Designing an antibody Fv against a halobacterial protein

Our target is a nucleotide modification associated domain-containing protein from Halobacteria, possibly just one domain of it. The site is a patch of strands and adjoining loops, where charged and hydrophobic side chains mix.

Target sequence: MDDGVTELEQRSRIYQDETIARIRVLEVPSSETYPRGVKYAFHYGVRGAPNPIIRFDNHHGPDELHLETETFELNRPALTTLRNAWIAALPAAKRSDWR

Starting antibody: VH: QVQLVQSGAEVKKPGASVKVSCKAFGYTFTDYKIHWVRQAPGQGLEWVGWINPKSGETKYAQKFQGRVTMTRDTSISTAYMELSRLRSDDTAVYYCAREDIDESLPRLDVWGQGTMVTVSS VL: DIQMTQSPSSVSASVGDRVTIACRASQDDWGLLNWYQQRPGKAPQLLIYAHDKLQSGVPSRFSGSGSGTDFTLTINSLQPEDFATYYCQQYVNYPLTFGGGTKLEIK

A model of the two together, with the target as the first chain:
């Protein structure tokens, strides 16, 4: 409890096409790994699959975009920019769940 | 009034089969998956599988794969679960329960009253 | 398979008490966790879905919370009709799995 971690957002949805989507945003103690005190993931993928269709996260410290099996490092994007890019990447019918 | 009404209790010998029915009332049958969940006497809940009545698609827990068959008749809004090669540890109350196919926060919101299946020599 | 571990297995409490029931998943279930109430001799009834959302018609004294692998059902101001067994259930991976249950006995 007193580990300094606060869950700011946790939202998940399962879709009838067997895909799953999740937003998780944590406030964490500032550190070398998390210099801005935030740990996040924006995920969309096939349920149970090892790789996402698309995911933004900073799980290992760097801001990363995962597209299927490929990973790209991002240059310190604003969290609102990531959220909007992730929503835009969802199939159109699923976007309203996240706005 | 939304409800699921199941067939009556069954007593079977080991090696036999049982077919339990679940009739839907008060809603559009093809808009909801039908799940089957069983409960052995004095025990917890165990998921068996589901059927999508619109498509006929099924999903079974691996434990029951090869022994369970789930079907439906949309003309009478009824789902069925057949369990074959029964053994004494299949003795349980079998429940049907529904899940909205279009809902992205899945849950079992309406349950049938349960069907007791007793397997004994 | 995701194992769901409930604690305690039983609890006795008085009318008016606040009761908490814990459920731990063997892996992150993404908050896709439901709570059911089963009164003696009856079918289960949905109380809470998506870990913290109250099902329509369920009294507001019931609430759910948690994250990651650790989830809690809370009953504020316990009533005599709350005597039942409570089950958590994850809906993230097949097979769908339930906790072992927590039996609540009212003094």

HC and LC mark the antibody's heavy and light chains, and residues without a prefix belong to the target. Numbering is sequential along each chain. None of these antibodies has been made or tested; every structure and binding effect is a prediction. We compare each candidate with the baseline, the best design so far.

1. We begin in CDR-H3 with HC I101L and HC S104I, a pair the calculation disfavors. The leucine trades packing on Q16 for a backbone hydrogen bond. The new isoleucine keeps the serine's packing on R13 and Y15 and its backbone pairing with I14, but loses the hydrogen bond to R13. Either change could be responsible.

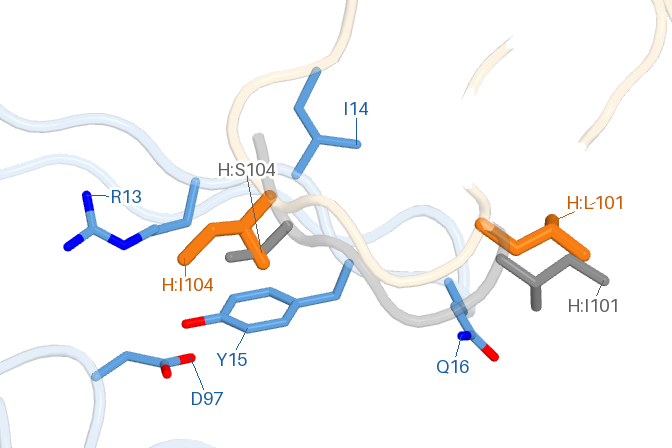
HC I101L and HC S104I near R13, I14, Y15 and Q16, with old side chains gray, new ones orange and target residues blue. Throughout, dashed lines are the polar contacts of just the one model drawn; the discussion ignores those that don't recur across predictions.

2. With HC L105D, in the same loop, computed binding goes down. The leucine rests against R13, whereas the aspartate finds no lasting partner, despite its complementary charge. Farther away, LC W30 loses its backbone hydrogen bond to Q10, and LC Y91 stops packing on R47.

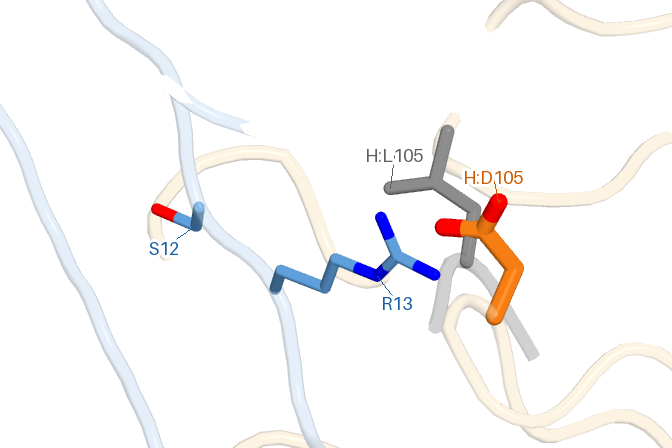
HC L105D beside S12 and R13.

3. LC Y94L, in CDR-L3, scores far below the baseline. The tyrosine lies against R47, and with leucine the antibody cannot be placed reliably on the target. A flat aromatic ring may suit arginine better than a branched side chain does.

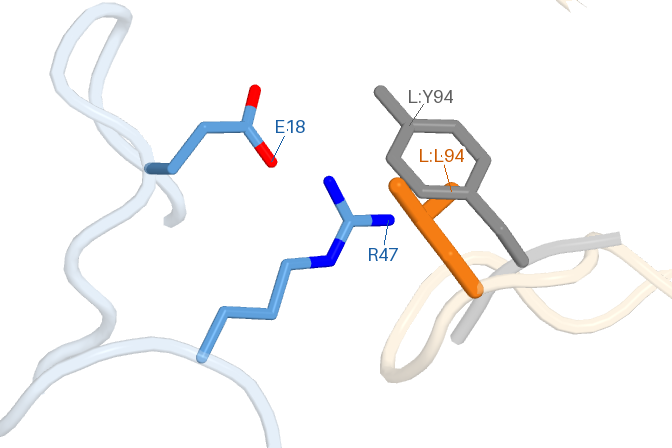
LC Y94L with E18 and R47.

4. Combining HC S104W with LC Y91D is strongly disfavored. The serine sits along R13, I14 and Y15, and the CDR-L3 tyrosine contacts R47. The new complex is too uncertain to read contacts from, so crowding by the tryptophan is only one possibility.

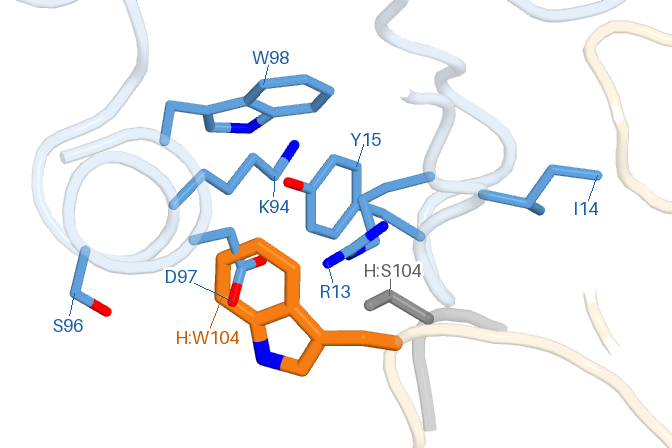
HC S104W overlaid on the earlier pose, near R13, I14, Y15 and D97.

5. Next come HC D102F and LC H51N, and computed binding goes up. In CDR-H3, an aspartate that only grazes Q16 becomes a phenylalanine that packs against it. In CDR-L2, a marginal contact with Q10 disappears. The ring's broader surface is a plausible explanation, though neither change is tried alone. Both enter the baseline.

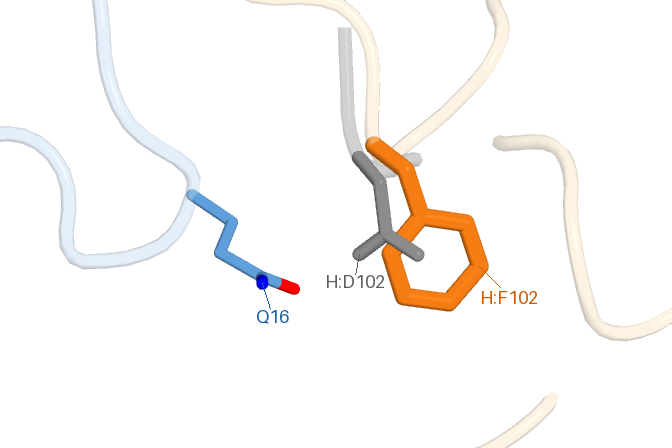
HC D102F next to Q16.

6. The CDR-L3 pair LC Y94R and LC L96F scores below this new baseline, where the tyrosine packs on and hydrogen-bonds to both E18 and R47. Arginine offers only a salt bridge to E18. The phenylalanine settles against R47 and LC N93 bonds to the G48 backbone, but these gains apparently do not replace the tyrosine's hold.

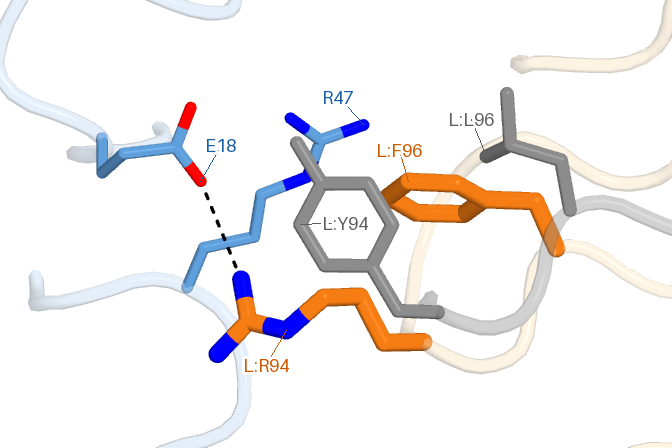
LC Y94R and LC L96F beside E18 and R47.

7. HC I101L with LC L32G sends computed binding sharply down. HC position 101 packs on Q16 either way, but glycine in CDR-L1 removes the packing on S12 and I14. Although new contacts form elsewhere, LC D28 loses its salt bridge to R22, and LC W30 lets go of S12 and I20. This suggests that LC L32 helps seat its loop.

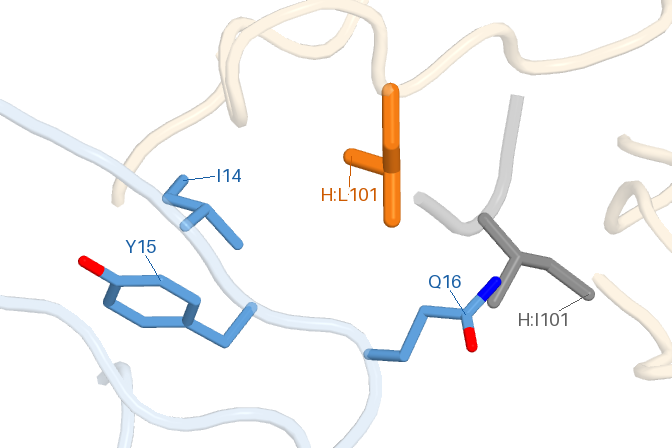
HC I101L near I14, Y15 and Q16, with the old antibody overlaid on the new pose.

8. The calculation strongly disfavors LC W30E. This CDR-L1 tryptophan spreads across I20, R22 and H43, with backbone hydrogen bonds to Q10 and S12. Glutamate keeps the S12 bond and R22 packing and adds a salt bridge to R22, but gives up the rest. Broad coverage seems to matter more than charge pairing.

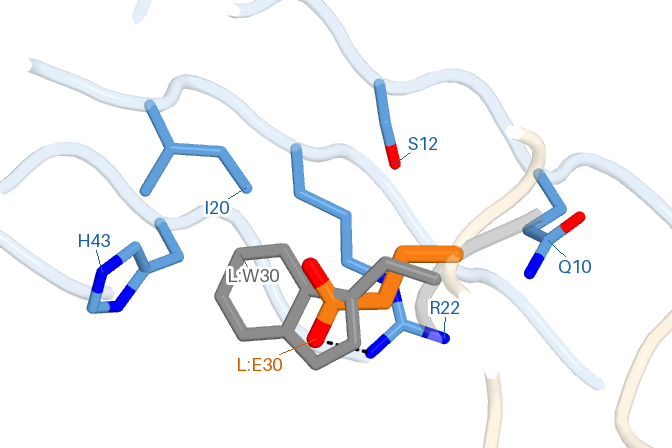
LC W30E among Q10, S12, I20, R22 and H43.

9. A candidate carrying HC K33Y and LC L32Q lands far below the baseline. It removes the CDR-H1 lysine that forms a salt bridge with E18, and puts a polar amide where leucine packs on S12 and I14. No dependable arrangement emerges, so we cannot say what the new residues do.

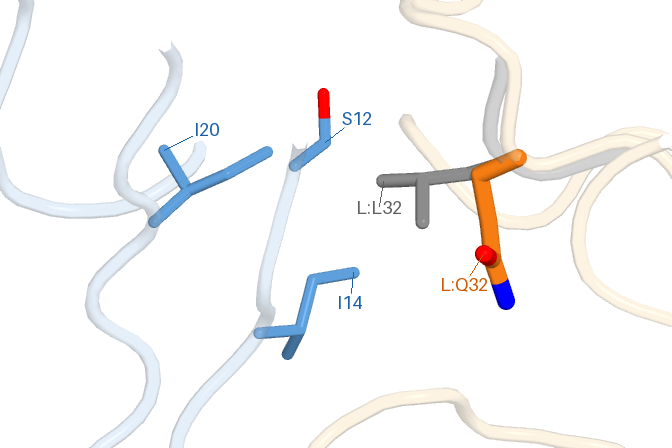
LC L32Q overlaid on the earlier pose, near S12, I14 and I20.

10. With HC L105F and LC Y94F, computed binding drops steeply. The phenylalanines retain packing on R13 and R47, respectively, and HC I101 gains packing on Y15. However, LC position 94 loses its hydrogen bonds and its contact with E18. The missing hydroxyl is a likely cause, though the heavy-chain change may contribute.

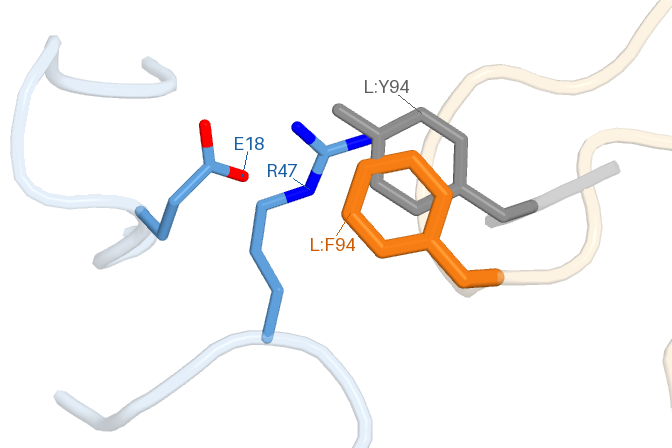
LC Y94F alongside E18 and R47.

11. LC W30D is disfavored by the calculation. Aspartate hydrogen-bonds to Q10, keeps the S12 backbone bond and forms a salt bridge with R22, while LC D28 loses its own bridge to that arginine. As with glutamate, packing on I20 and H43 is gone, which probably outweighs the contacts gained elsewhere.

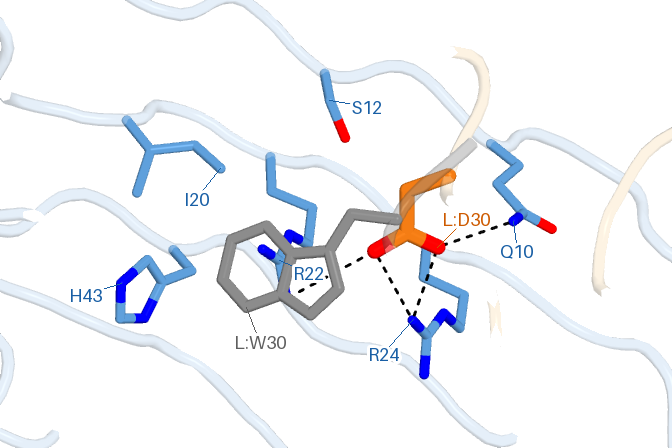
LC W30D near Q10, S12, I20, R22 and H43.

12. Together, HC K33H and LC Y94K score below the baseline. The salt bridge to E18 passes from the heavy chain to the new light-chain lysine, and the histidine has no stable partner. That lysine also sits close to R47, so attracting E18 may come at the price of repelling its neighbor.

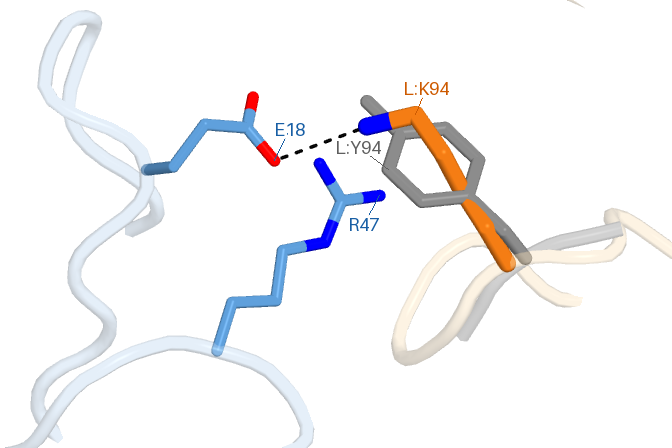
LC Y94K with E18 and R47.

13. Back in CDR-H3, HC S104G raises computed binding. Glycine keeps the backbone pairing with I14 but sheds the serine's contacts with R13 and Y15. Packing also fades between HC I101 and Q16, and between HC L105 and R13. The contacts do not explain the gain; perhaps glycine lets the backbone fit with less strain. We carry it forward.

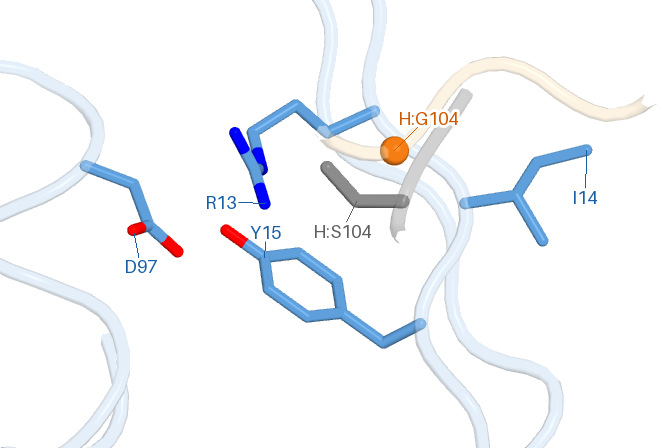
HC S104G beside R13, I14 and Y15.

14. In CDR-L1, LC W30Y plus LC G31T is heavily disfavored. Tyrosine lies against R22 and R24, abandoning I20, H43 and the backbone bonds to Q10 and S12. Threonine makes no persistent contact where glycine brushes Q10, and the R22 salt bridge shifts from LC D28 to LC D29. In this pairing, a smaller aromatic does not reproduce the tryptophan's fit.

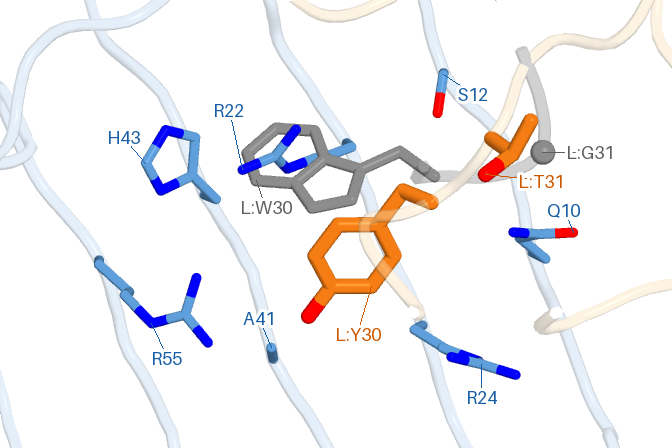
LC W30Y and LC G31T among Q10, S12, R22, R24 and H43.

15. HC I101L paired with LC Y91V scores above the baseline. Leucine packs on I14 and Q16, which the isoleucine now scarcely reaches. Valine keeps the backbone hydrogen bond to R47, while LC V92 gains one to R47 and LC N93 bonds to the G48 backbone. These gains seem to outweigh HC K33 approaching the like-charged R47. We cannot divide the credit, and both changes join the baseline.

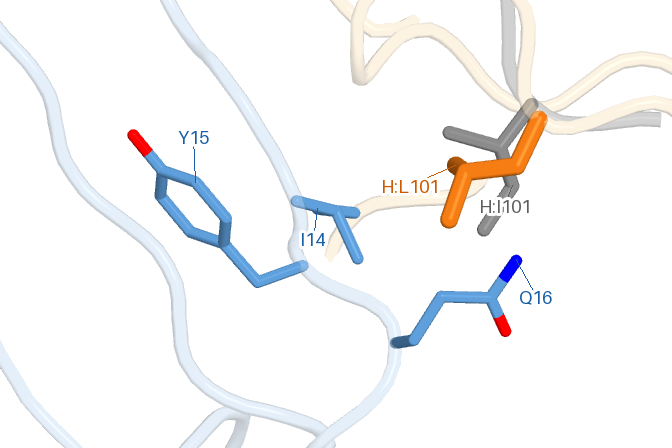
HC I101L alongside I14, Y15 and Q16.

16. Computed binding falls a long way with HC K33Y and LC W30V. Tyrosine removes the like charge near R47, but forfeits the E18 salt bridge and only skims Q16 and E18. Valine hardly reaches R22 and seems too small for the tryptophan's patch. The LC D28 bridge to R22 and the LC N93 bond to G48 also go.

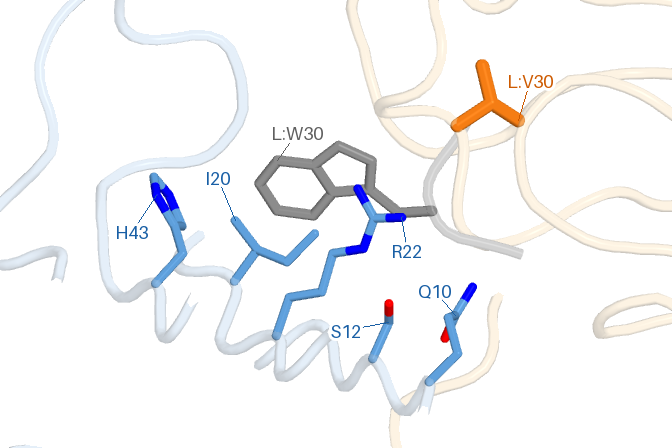
LC W30V with Q10, S12, I20, R22 and H43.

17. LC V91D scores below the baseline. Aspartate keeps the backbone bond to R47 and adds a salt bridge, and HC K33 no longer sits near that arginine. Yet the bonds from LC V92 to R47 and from LC N93 to G48 disappear, suggesting that the loop's fit counts for more than the added charge pair.

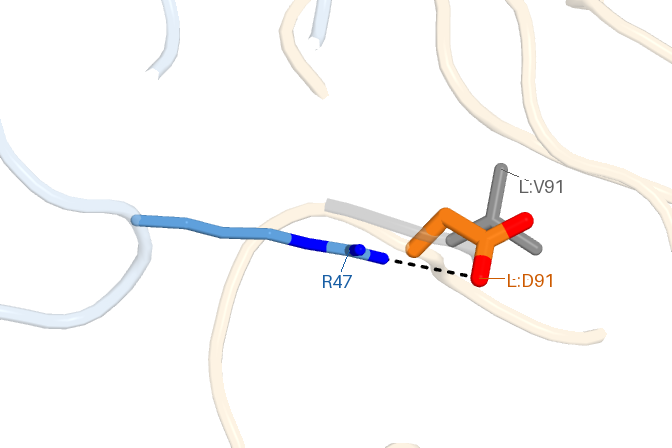
LC V91D next to R47.

The best design is therefore candidate 15, which scores far above the start and has a confidently predicted interface. It carries HC I101L, HC D102F, HC S104G, LC H51N and LC Y91V.

Final antibody: VH: QVQLVQSGAEVKKPGASVKVSCKAFGYTFTDYKIHWVRQAPGQGLEWVGWINPKSGETKYAQKFQGRVTMTRDTSISTAYMELSRLRSDDTAVYYCAREDLFEGLPRLDVWGQGTMVTVSS VL: DIQMTQSPSSVSASVGDRVTIACRASQDDWGLLNWYQQRPGKAPQLLIYANDKLQSGVPSRFSGSGSGTDFTLTINSLQPEDFATYYCQQVVNYPLTFGGGTKLEIK

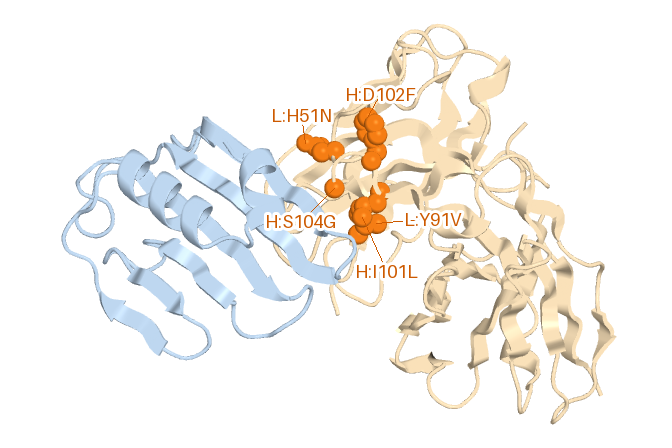
The whole final complex, with the target pale blue, the antibody pale orange and side chains that differ from the start as orange spheres.

So what does this target want? In CDR-L1, the predictions favor the large ring of LC W30 over I20, R22 and H43, hydrophobic LC L32 against S12 and I14, and acidic LC D28 facing R22 and R24. Around E18 and R47, they favor LC Y94, with both ring and hydroxyl, and positive HC K33 paired with E18. Uncharged LC V91 suits a loop held by backbone hydrogen bonds at R47 and G48.

In CDR-H3, they favor glycine at HC 104, pairing its backbone with I14, while HC L101 and HC P106 supply nonpolar packing. Leucine at HC 101 and phenylalanine at HC 102 are supported only as parts of paired changes.

The predictions argue against replacing LC W30 or LC Y94, against aspartate at HC 105 and, less directly, against bulk at HC 104. Above all, they disfavor trading existing packing and hydrogen bonds for a new salt bridge, however inviting this charged surface looks.